# Mutating a minibinder against a TetR regulator

The target is a TetR transcriptional regulator from Burkholderiales.

Target sequence: MARPRTFDEDVVIARAAEVFGRIGYNACSVDDLVEATALHRGSLYKAFGSKRGLFERVLDQALVGEWYRDPAVLDLLITALRELAPTDLPIAARCRDALQAYGEHAAELLGARLLDHLPTHDSNKE

Starting binder sequence: LLARYLRRLRRFRRRHRIRRPEDYDPFIAEIIAAGASEELIDELMRILEADPEYPRNGRPPRRRQ

This is the structural model for those sequences.
């Protein structure tokens, strides 16, 4: 039963956010989260309920302030829209509230971020 | 002990349509509410997630109980 330390939920959520943003939601395994957060699997489930529960907490922490200026948050929002929102009404509602607060150029915001992932557009240099 | 929870899992699979990992959320909540230790949850979830029928990337399970 020896657990070496208590954990800070905010730090755990931030580390999970980095993994979800880099790998995506469905591709991210619980093992990936265990490794990134340094929590045992059981601790993760007891604290957050599930991978989905942890992602919901990630969104809650990410979608604050001037979230739209942070490319990492845009990647999380895109992940949520593609992988969860079609079938998860609470996640869809959170995404919708944030995008509506941003305004009518939200599609351009997300589109620009998606295009920024292109490795290079200067193929004519070769 | 673990066998008891595996029987609960089998019963849960019979009574629910499992298409995504999130569809197990009520089962996870059930075993936590039943007082499963963190070590038991760790072992059970490792077994569950290693099962070929566990859904991955939205893939439906190949065969249900």
């Amino acid at each position: 039963m020896a657990r070496p330390r208590t954990f800070d939920e905010d730090v755990v959520i931030a580390r999970a956010a980095e993994v979800f943003g880099r790998i995506g939601y469905n591709a991210c395994s619980v093992d990936d989260l265990v490794e990134a957060t340094a929590l045992h699997r059981g601790s993760l489930y007891k604290a957050f309920g599930s991978k989905r529960g942890l992602f919901e907490r990630v969104l809650d922490q990410a979608l604050v302030g001037e979230w739209y200026r942070d490319p990492a948050v845009l990647d999380l929002l895109i992940t949520a829209l593609r992988e969860l929102a079609p079938t998860d009404l609470p996640i869809a509602a959170r995404c919708r509230d944030a995008l509506q607060a941003y305004g009518e150029h939200a599609a351009e915001l997300l589109g620009a971020r998606l295009l920024d992932h292109l490795p290079t557009h200067d193929s004519n240099k070769e | 002990l673990l066998a008891r929870y595996l029987r609960r899992l089998r019963r849960f699979r019979r009574r629910h349509r499992i298409r995504r990992p999130e569809d197990y959320d009520p089962f996870i909540a059930e075993i936590i509410a039943a007082g499963a230790s963190e070590e038991l949850i760790d072992e059970l979830m490792r077994i569950l997630e290693a099962d070929p029928e566990y859904p991955r990337n939205g893939r439906p399970p190949r065969r249900r109980q």

Every structure and every verdict on binding here comes from computation, not from experiment.

## Mutant 1: E22W

Glu22, in the binder's second helix, only grazes the target's Tyr25 and Arg52. E22W replaces its flexible, acidic side chain with a large aromatic one.

Predicted affinity is lower, and the starting design remains the current lead. The mutant cannot be placed on the target with confidence, so there are no new contacts to read. Tryptophan can stack against tyrosine or arginine, but here its bulk may not fit, or the negative charge may be missed.

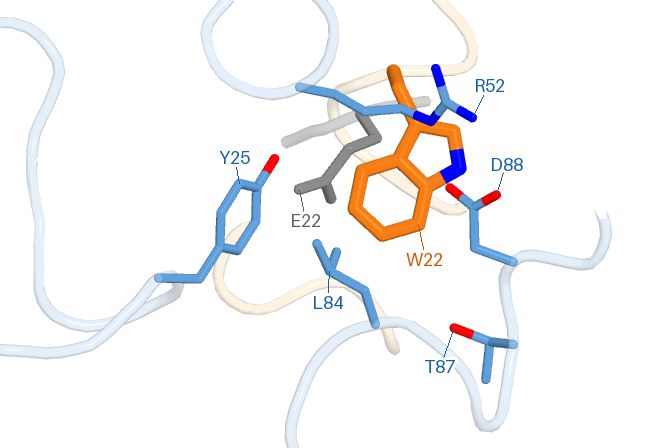
E22W near the target's Tyr25 and Arg52, with the old side chain in gray, the new one in orange and target residues in blue. These views use one predicted model apiece and draw its polar contacts as dashes; the discussion ignores those that don't recur across predictions.

## Mutant 2: D25N, A36I and R46F

Three binder residues change together. Asp25, in helix 2, rests against the target's Ser50. Ala36, in the following loop, makes a backbone hydrogen bond to the target's Lys46. Arg46, in helix 3, has no lasting contact.

The combination is superior by the score, and all three mutations enter the current lead. The new residues touch the target only lightly: Asn25 at Ser50 and Arg52, Ile36 at Lys46, and Phe46 at Arg41. Firmer gains appear elsewhere. The binder's Ile32 now meets the target's Gly49, while its Asp42 lies against Gly42 and hydrogen-bonds to the backbone of Arg41.

Removing a positive charge near the target's Arg41 may let helix 3 settle closer, but no single mutation can be given the credit.

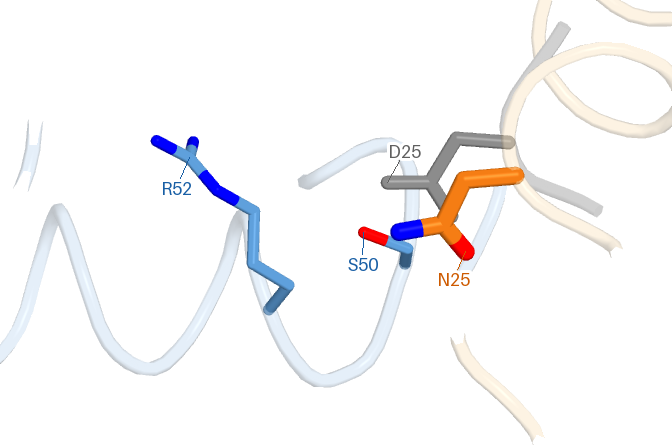
D25N beside the target's Ser50 and Arg52.

## Mutant 3: I32L

In the current lead, Ile32 of helix 2 sits against the target's Gly49. I32L keeps the size and hydrophobicity of the side chain but moves its branch one carbon outward.

The predicted effect is positive, and the mutation is kept. Leu32 retains the Gly49 contact and also reaches the target's Tyr45. Its shape probably fits better between the aromatic ring and the backbone that glycine leaves exposed.

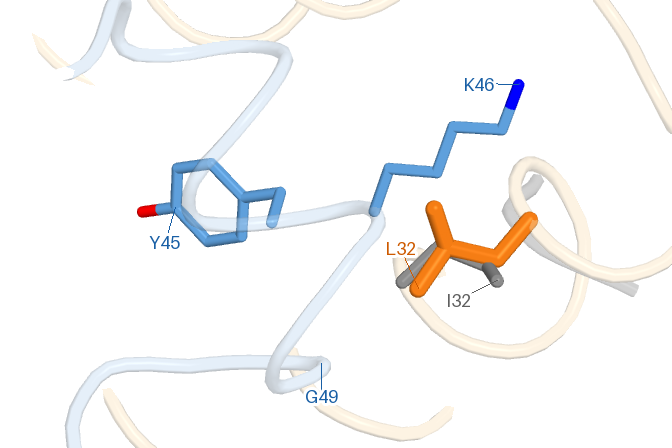
I32L with the target's Tyr45, Lys46 and Gly49.

## Mutant 4: E22D

The binder's Glu22 now lies against the target's Tyr25 and forms a hydrogen bond with it. E22D shortens the side chain by one carbon and preserves the charge.

Predicted affinity is higher, making this the current lead. Asp22 makes the same kinds of contact with Tyr25, while a backbone hydrogen bond from the binder's Arg62 to the target's Asp31 disappears. The contacts do not explain the gain. One possibility is that a shorter side chain gives up less freedom when held in place.

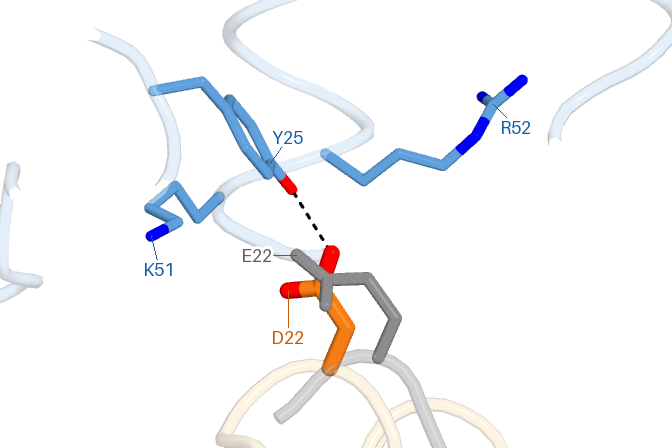
E22D alongside the target's Tyr25, Lys51 and Arg52.

## Mutant 5: E38Q

Glu38, in binder helix 3, nestles against the target's Gly42 and Ser43, hydrogen-bonding to both the backbone and the side chain of the serine. E38Q turns the acid into a neutral amide of nearly the same shape.

This mutant is far inferior by the score and is dropped. No reliable bound arrangement emerges. A carboxylate accepts hydrogen bonds through both oxygens, whereas an amide swaps one of them for a donor, which likely spoils the match with Ser43.

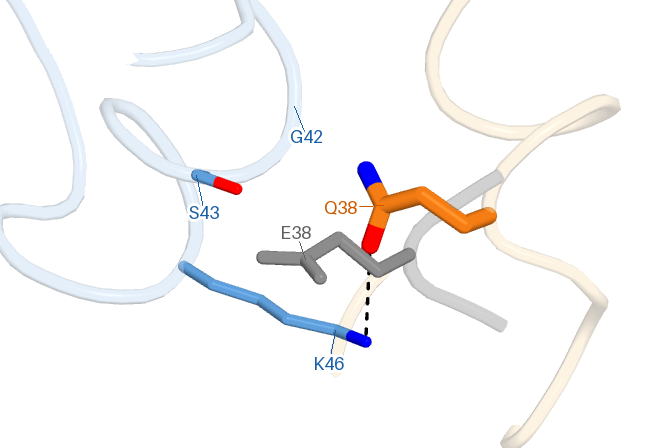
E38Q next to the target's Gly42, Ser43 and Lys46.

## Mutant 6: L32N

The binder's Leu32 touches Tyr45 and Gly49 on the target. L32N substitutes a polar side chain with a similar branching pattern.

The predicted effect is negative, so leucine stays. Asn32 forms a hydrogen bond to the backbone of Tyr45 but loses both packing contacts. That bond apparently does not repay the lost hydrophobic contact and the cost of taking an amide out of water.

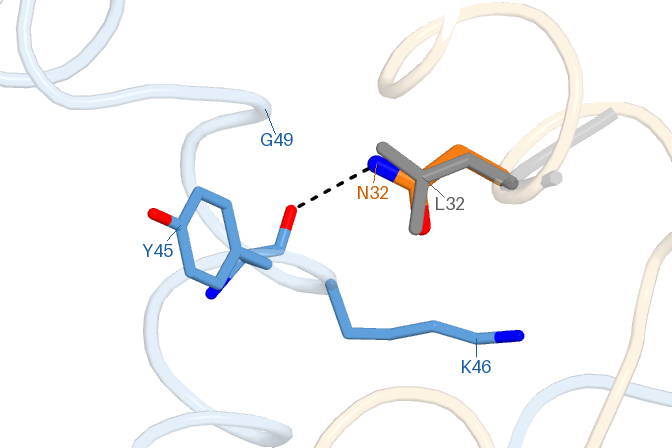
L32N with the target's Tyr45, Lys46 and Gly49.

## Mutant 7: D42Q

Asp42, in binder helix 3, hydrogen-bonds to the backbone of the target's Arg41 and Gly42 and rests on that glycine. D42Q makes it longer and neutral.

Predicted affinity is much lower, and the current lead stands. Gln42 still bonds to both backbone positions, but the close fit against Gly42 is gone, as is the packing between the binder's Phe46 and the target's Arg41. The extra length may push the helix away, and a neutral amide may be a weaker partner for backbone NH groups.

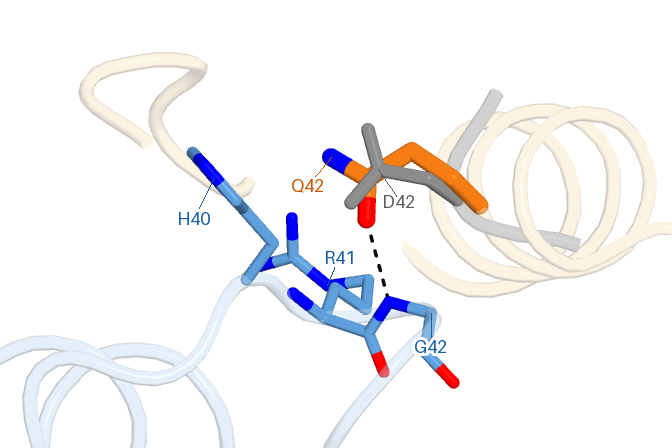
D42Q by the target's His40, Arg41 and Gly42.

## Mutant 8: F46Y

The binder's Phe46 leans on the target's Arg41 in the current lead. F46Y adds a hydroxyl to the tip of the ring.

By the score, tyrosine is inferior, and phenylalanine is retained. Tyr46 only brushes Arg41. Either ring can pair with arginine in principle, so the hydroxyl's need for room or water may be shifting this one out of position.

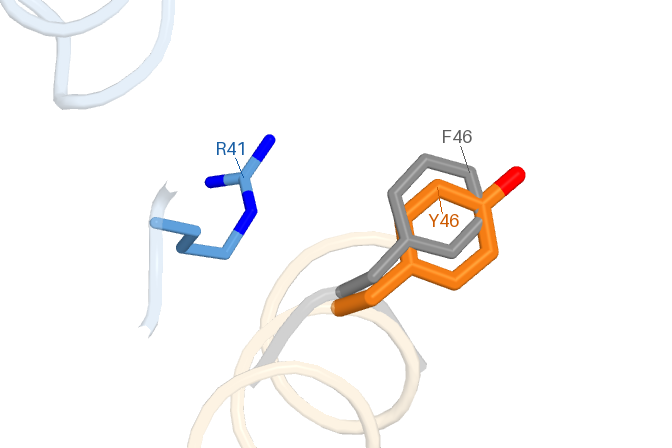
F46Y and the target's Arg41.

## Mutant 9: N25Q, E38N and D42T

N25Q lengthens a binder residue that skims the target's Ser50 and Arg52. E38N shortens and neutralizes the one bonded to the target's Ser43. D42T puts a branched alcohol in place of the acid that holds the backbone of the target's Arg41 and Gly42.

Together they have a strongly negative predicted effect, and none is carried forward. The prediction yields no trustworthy complex. Losing both acids is a plausible cause, given E38Q and D42Q, though the three effects cannot be separated.

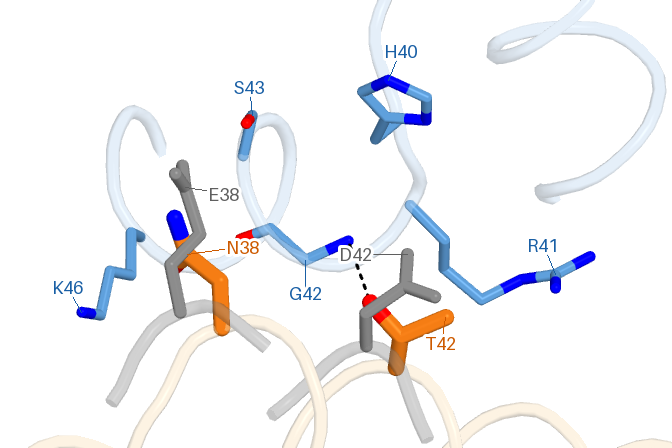
E38N and D42T with the target's Arg41, Gly42, Ser43 and Lys46.

## Mutant 10: H16R, P21L and D42E

Neither His16, in a binder loop, nor Pro21, in helix 2, makes consistent contact with the target. They become arginine and leucine, while D42E adds a carbon to the acid bonded to the backbone of the target's Arg41 and Gly42.

Predicted affinity is far lower, leaving the current lead unchanged. Where this mutant would sit is uncertain. Glutamate may be too long for position 42 despite its charge, but the other two mutations could also disturb the binder's fold.

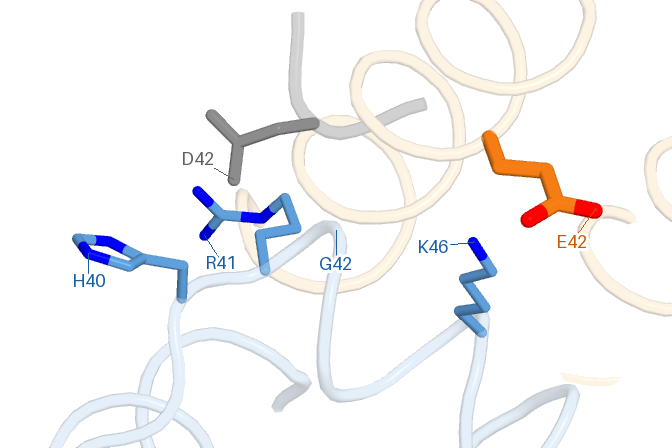
D42E laid onto the earlier design's pose, near the target's His40, Arg41, Gly42 and Lys46.

## Mutant 11: M45R

Met45, in binder helix 3, is tucked against the target's Arg41 and Tyr45. M45R exchanges its nonpolar chain for a longer, positively charged one.

The result is far inferior by the score, so methionine remains. With no dependable model of the complex, the reason is a guess: arginine would bring a charge into a partly hydrophobic spot, right beside the like charge of Arg41.

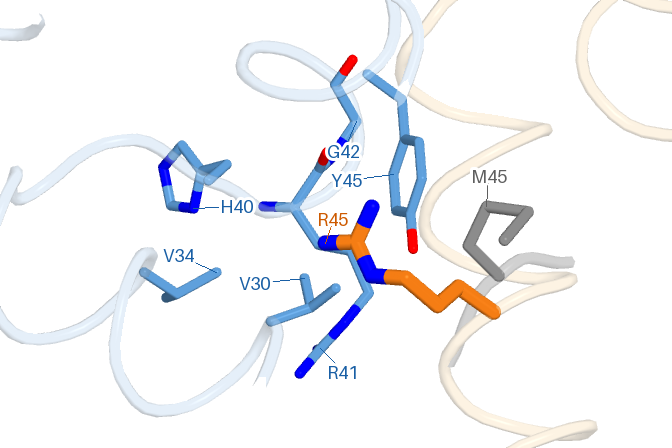
M45R laid onto the earlier design's pose, among the target's Val30, Val34, Arg41 and Tyr45.

## Mutant 12: E49W

One turn further along, the binder's Glu49 forms a salt bridge with the target's Arg41, hydrogen-bonds to Tyr45 and touches Val30. E49W offers these residues a broad aromatic surface instead.

The predicted effect is strongly negative, and the mutation is discarded. The binder finds no convincing position on the target. Tryptophan cannot form the salt bridge, and any extra contact with Val30 probably falls well short of replacing the polar interactions.

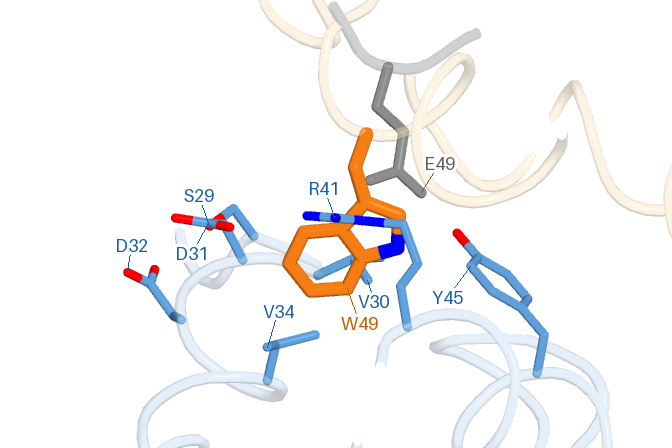
E49W laid onto the earlier design's pose, near the target's Val30, Asp31, Arg41 and Tyr45.

## Mutant 13: D22Q

The binder's Asp22 both touches and hydrogen-bonds to the target's Tyr25. D22Q restores the length of the original glutamate without its charge.

Predicted affinity is much lower, so aspartate stays, and no clear binding mode is found for the mutant. Both acids have now fared better here than the neutral residues that replaced them. This suggests that charge matters, perhaps because the target's Lys51 and Arg52 are nearby.

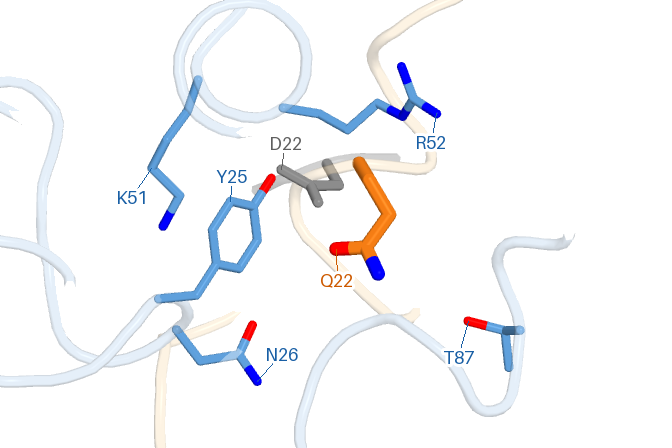
D22Q with the target's Tyr25, Lys51 and Arg52.

## Mutant 14: F46Q

The ring of the binder's Phe46 lies against the target's Arg41. F46Q trades it for a flexible polar side chain.

The mutant is inferior by the score and is set aside. Gln46 still contacts Arg41, but the binder's Asp42 no longer fits closely against the target's Gly42. Phenylalanine may therefore help seat this whole stretch of helix 3.

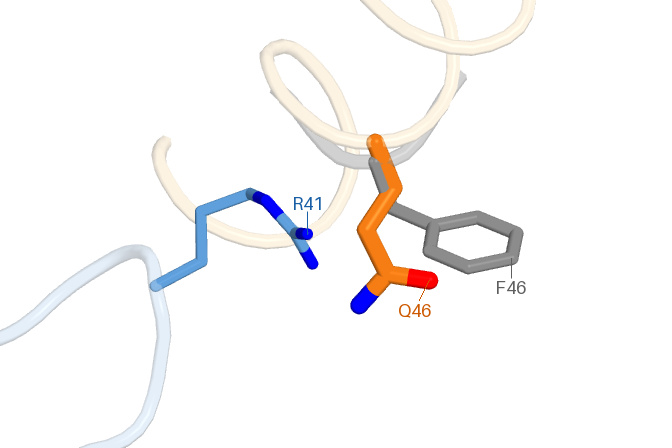
F46Q beside the target's Arg41.

## Mutant 15: I28T, E49Y and P61L

Ile28, in binder helix 2, presses on the target's Tyr45. The binder's Glu49 engages Val30, Arg41 and Tyr45, and its loop residue Pro61 touches the target's Asp31. They become threonine, tyrosine and leucine, respectively.

The predicted effect is large and negative, and the current lead is retained. The modelled complex is too uncertain to show contacts. Loss of the salt bridge would echo E49W, although reduced packing on Tyr45 or an altered loop could contribute.

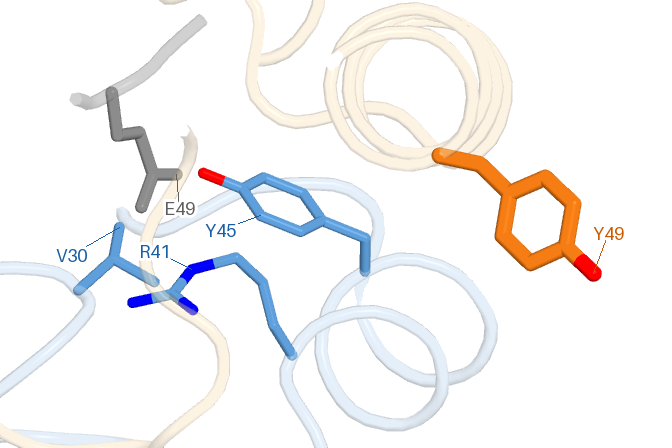
E49Y laid onto the earlier design's pose, with the target's Val30, Arg41 and Tyr45.

## Mutant 16: L32F

The binder's Leu32 spans the target's Tyr45 and Gly49. L32F keeps the position hydrophobic while enlarging it to a rigid ring.

Predicted affinity is far lower, and leucine is kept. No credible docked structure results. The space probably accommodates leucine or isoleucine but not a phenyl ring, and crowding would explain why this costs more than the small, polar asparagine.

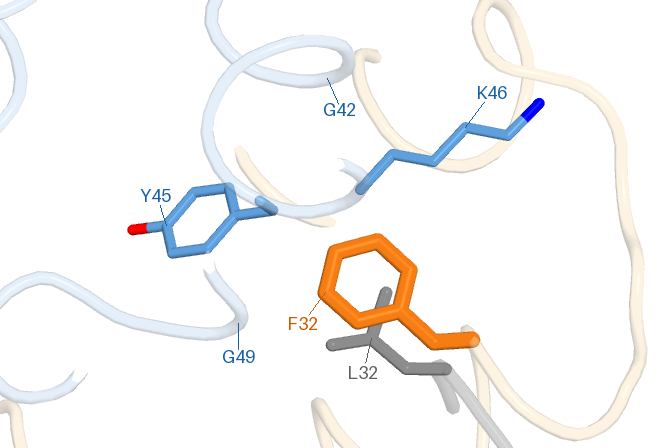
L32F among the target's Gly42, Tyr45, Lys46 and Gly49.

## Mutant 17: A34S

Ala34, near the end of binder helix 2, has no persistent contact with the target. A34S gives it a hydroxyl group.

The mutant is superior by the score and becomes the current lead. Ser34 does not engage the target either, but its neighbors gain contacts: Leu32 now lies against the target's Lys46, and Ile36 makes a backbone hydrogen bond to the same lysine. The effect seems indirect, perhaps a small adjustment where the helix turns into the loop.

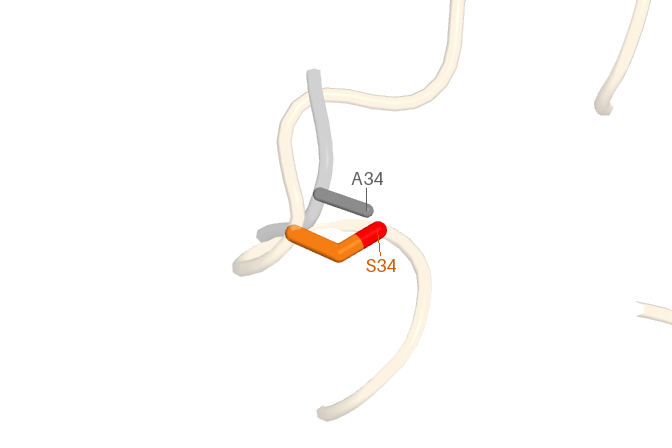
A34S, with no target residue close enough to be drawn.

## The final design

The best design is mutant 17, which carries E22D, D25N, I32L, A34S, A36I and R46F. Its predicted affinity is much higher than that of the starting binder, and its interface is modelled with confidence.

Final binder sequence: LLARYLRRLRRFRRRHRIRRPDDYNPFIAEILASGISEELIDELMFILEADPEYPRNGRPPRRRQ

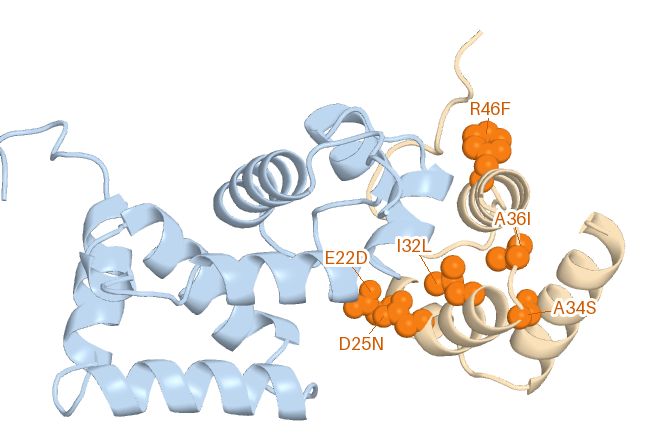
The whole final complex, with the target in pale blue, the binder in pale orange and side chains that differ from the start as orange spheres.

## What this target wants from a binder

The predictions favor a hydrophobic patch centered on the target's Tyr45. The binder's Ile28, Ile41 and Met45 pack against that tyrosine, while Leu32 covers the neighboring Lys46 and Gly49. Position 32 does best with leucine, ahead of isoleucine, asparagine and phenylalanine. At binder position 46, phenylalanine is preferred to tyrosine or glutamine as a partner for the target's Arg41.

Around the patch, the predictions favor four acids on the binder. Asp22 bonds to the target's Tyr25, Glu38 to Ser43, Asp42 to the backbone of Arg41 and Gly42, and Glu49 to Arg41 and Tyr45. The shorter acid is preferred at position 22, and possibly at 42.

The changes predicted to cost most are neutralizing those acids, even with a similar amide, putting arginine at binder position 45, and introducing a bulky ring at 32 or 49. The single mutations that raise predicted affinity are all subtle ones that preserve charge: a shifted branch, a shorter acid and a hydroxyl just outside the interface.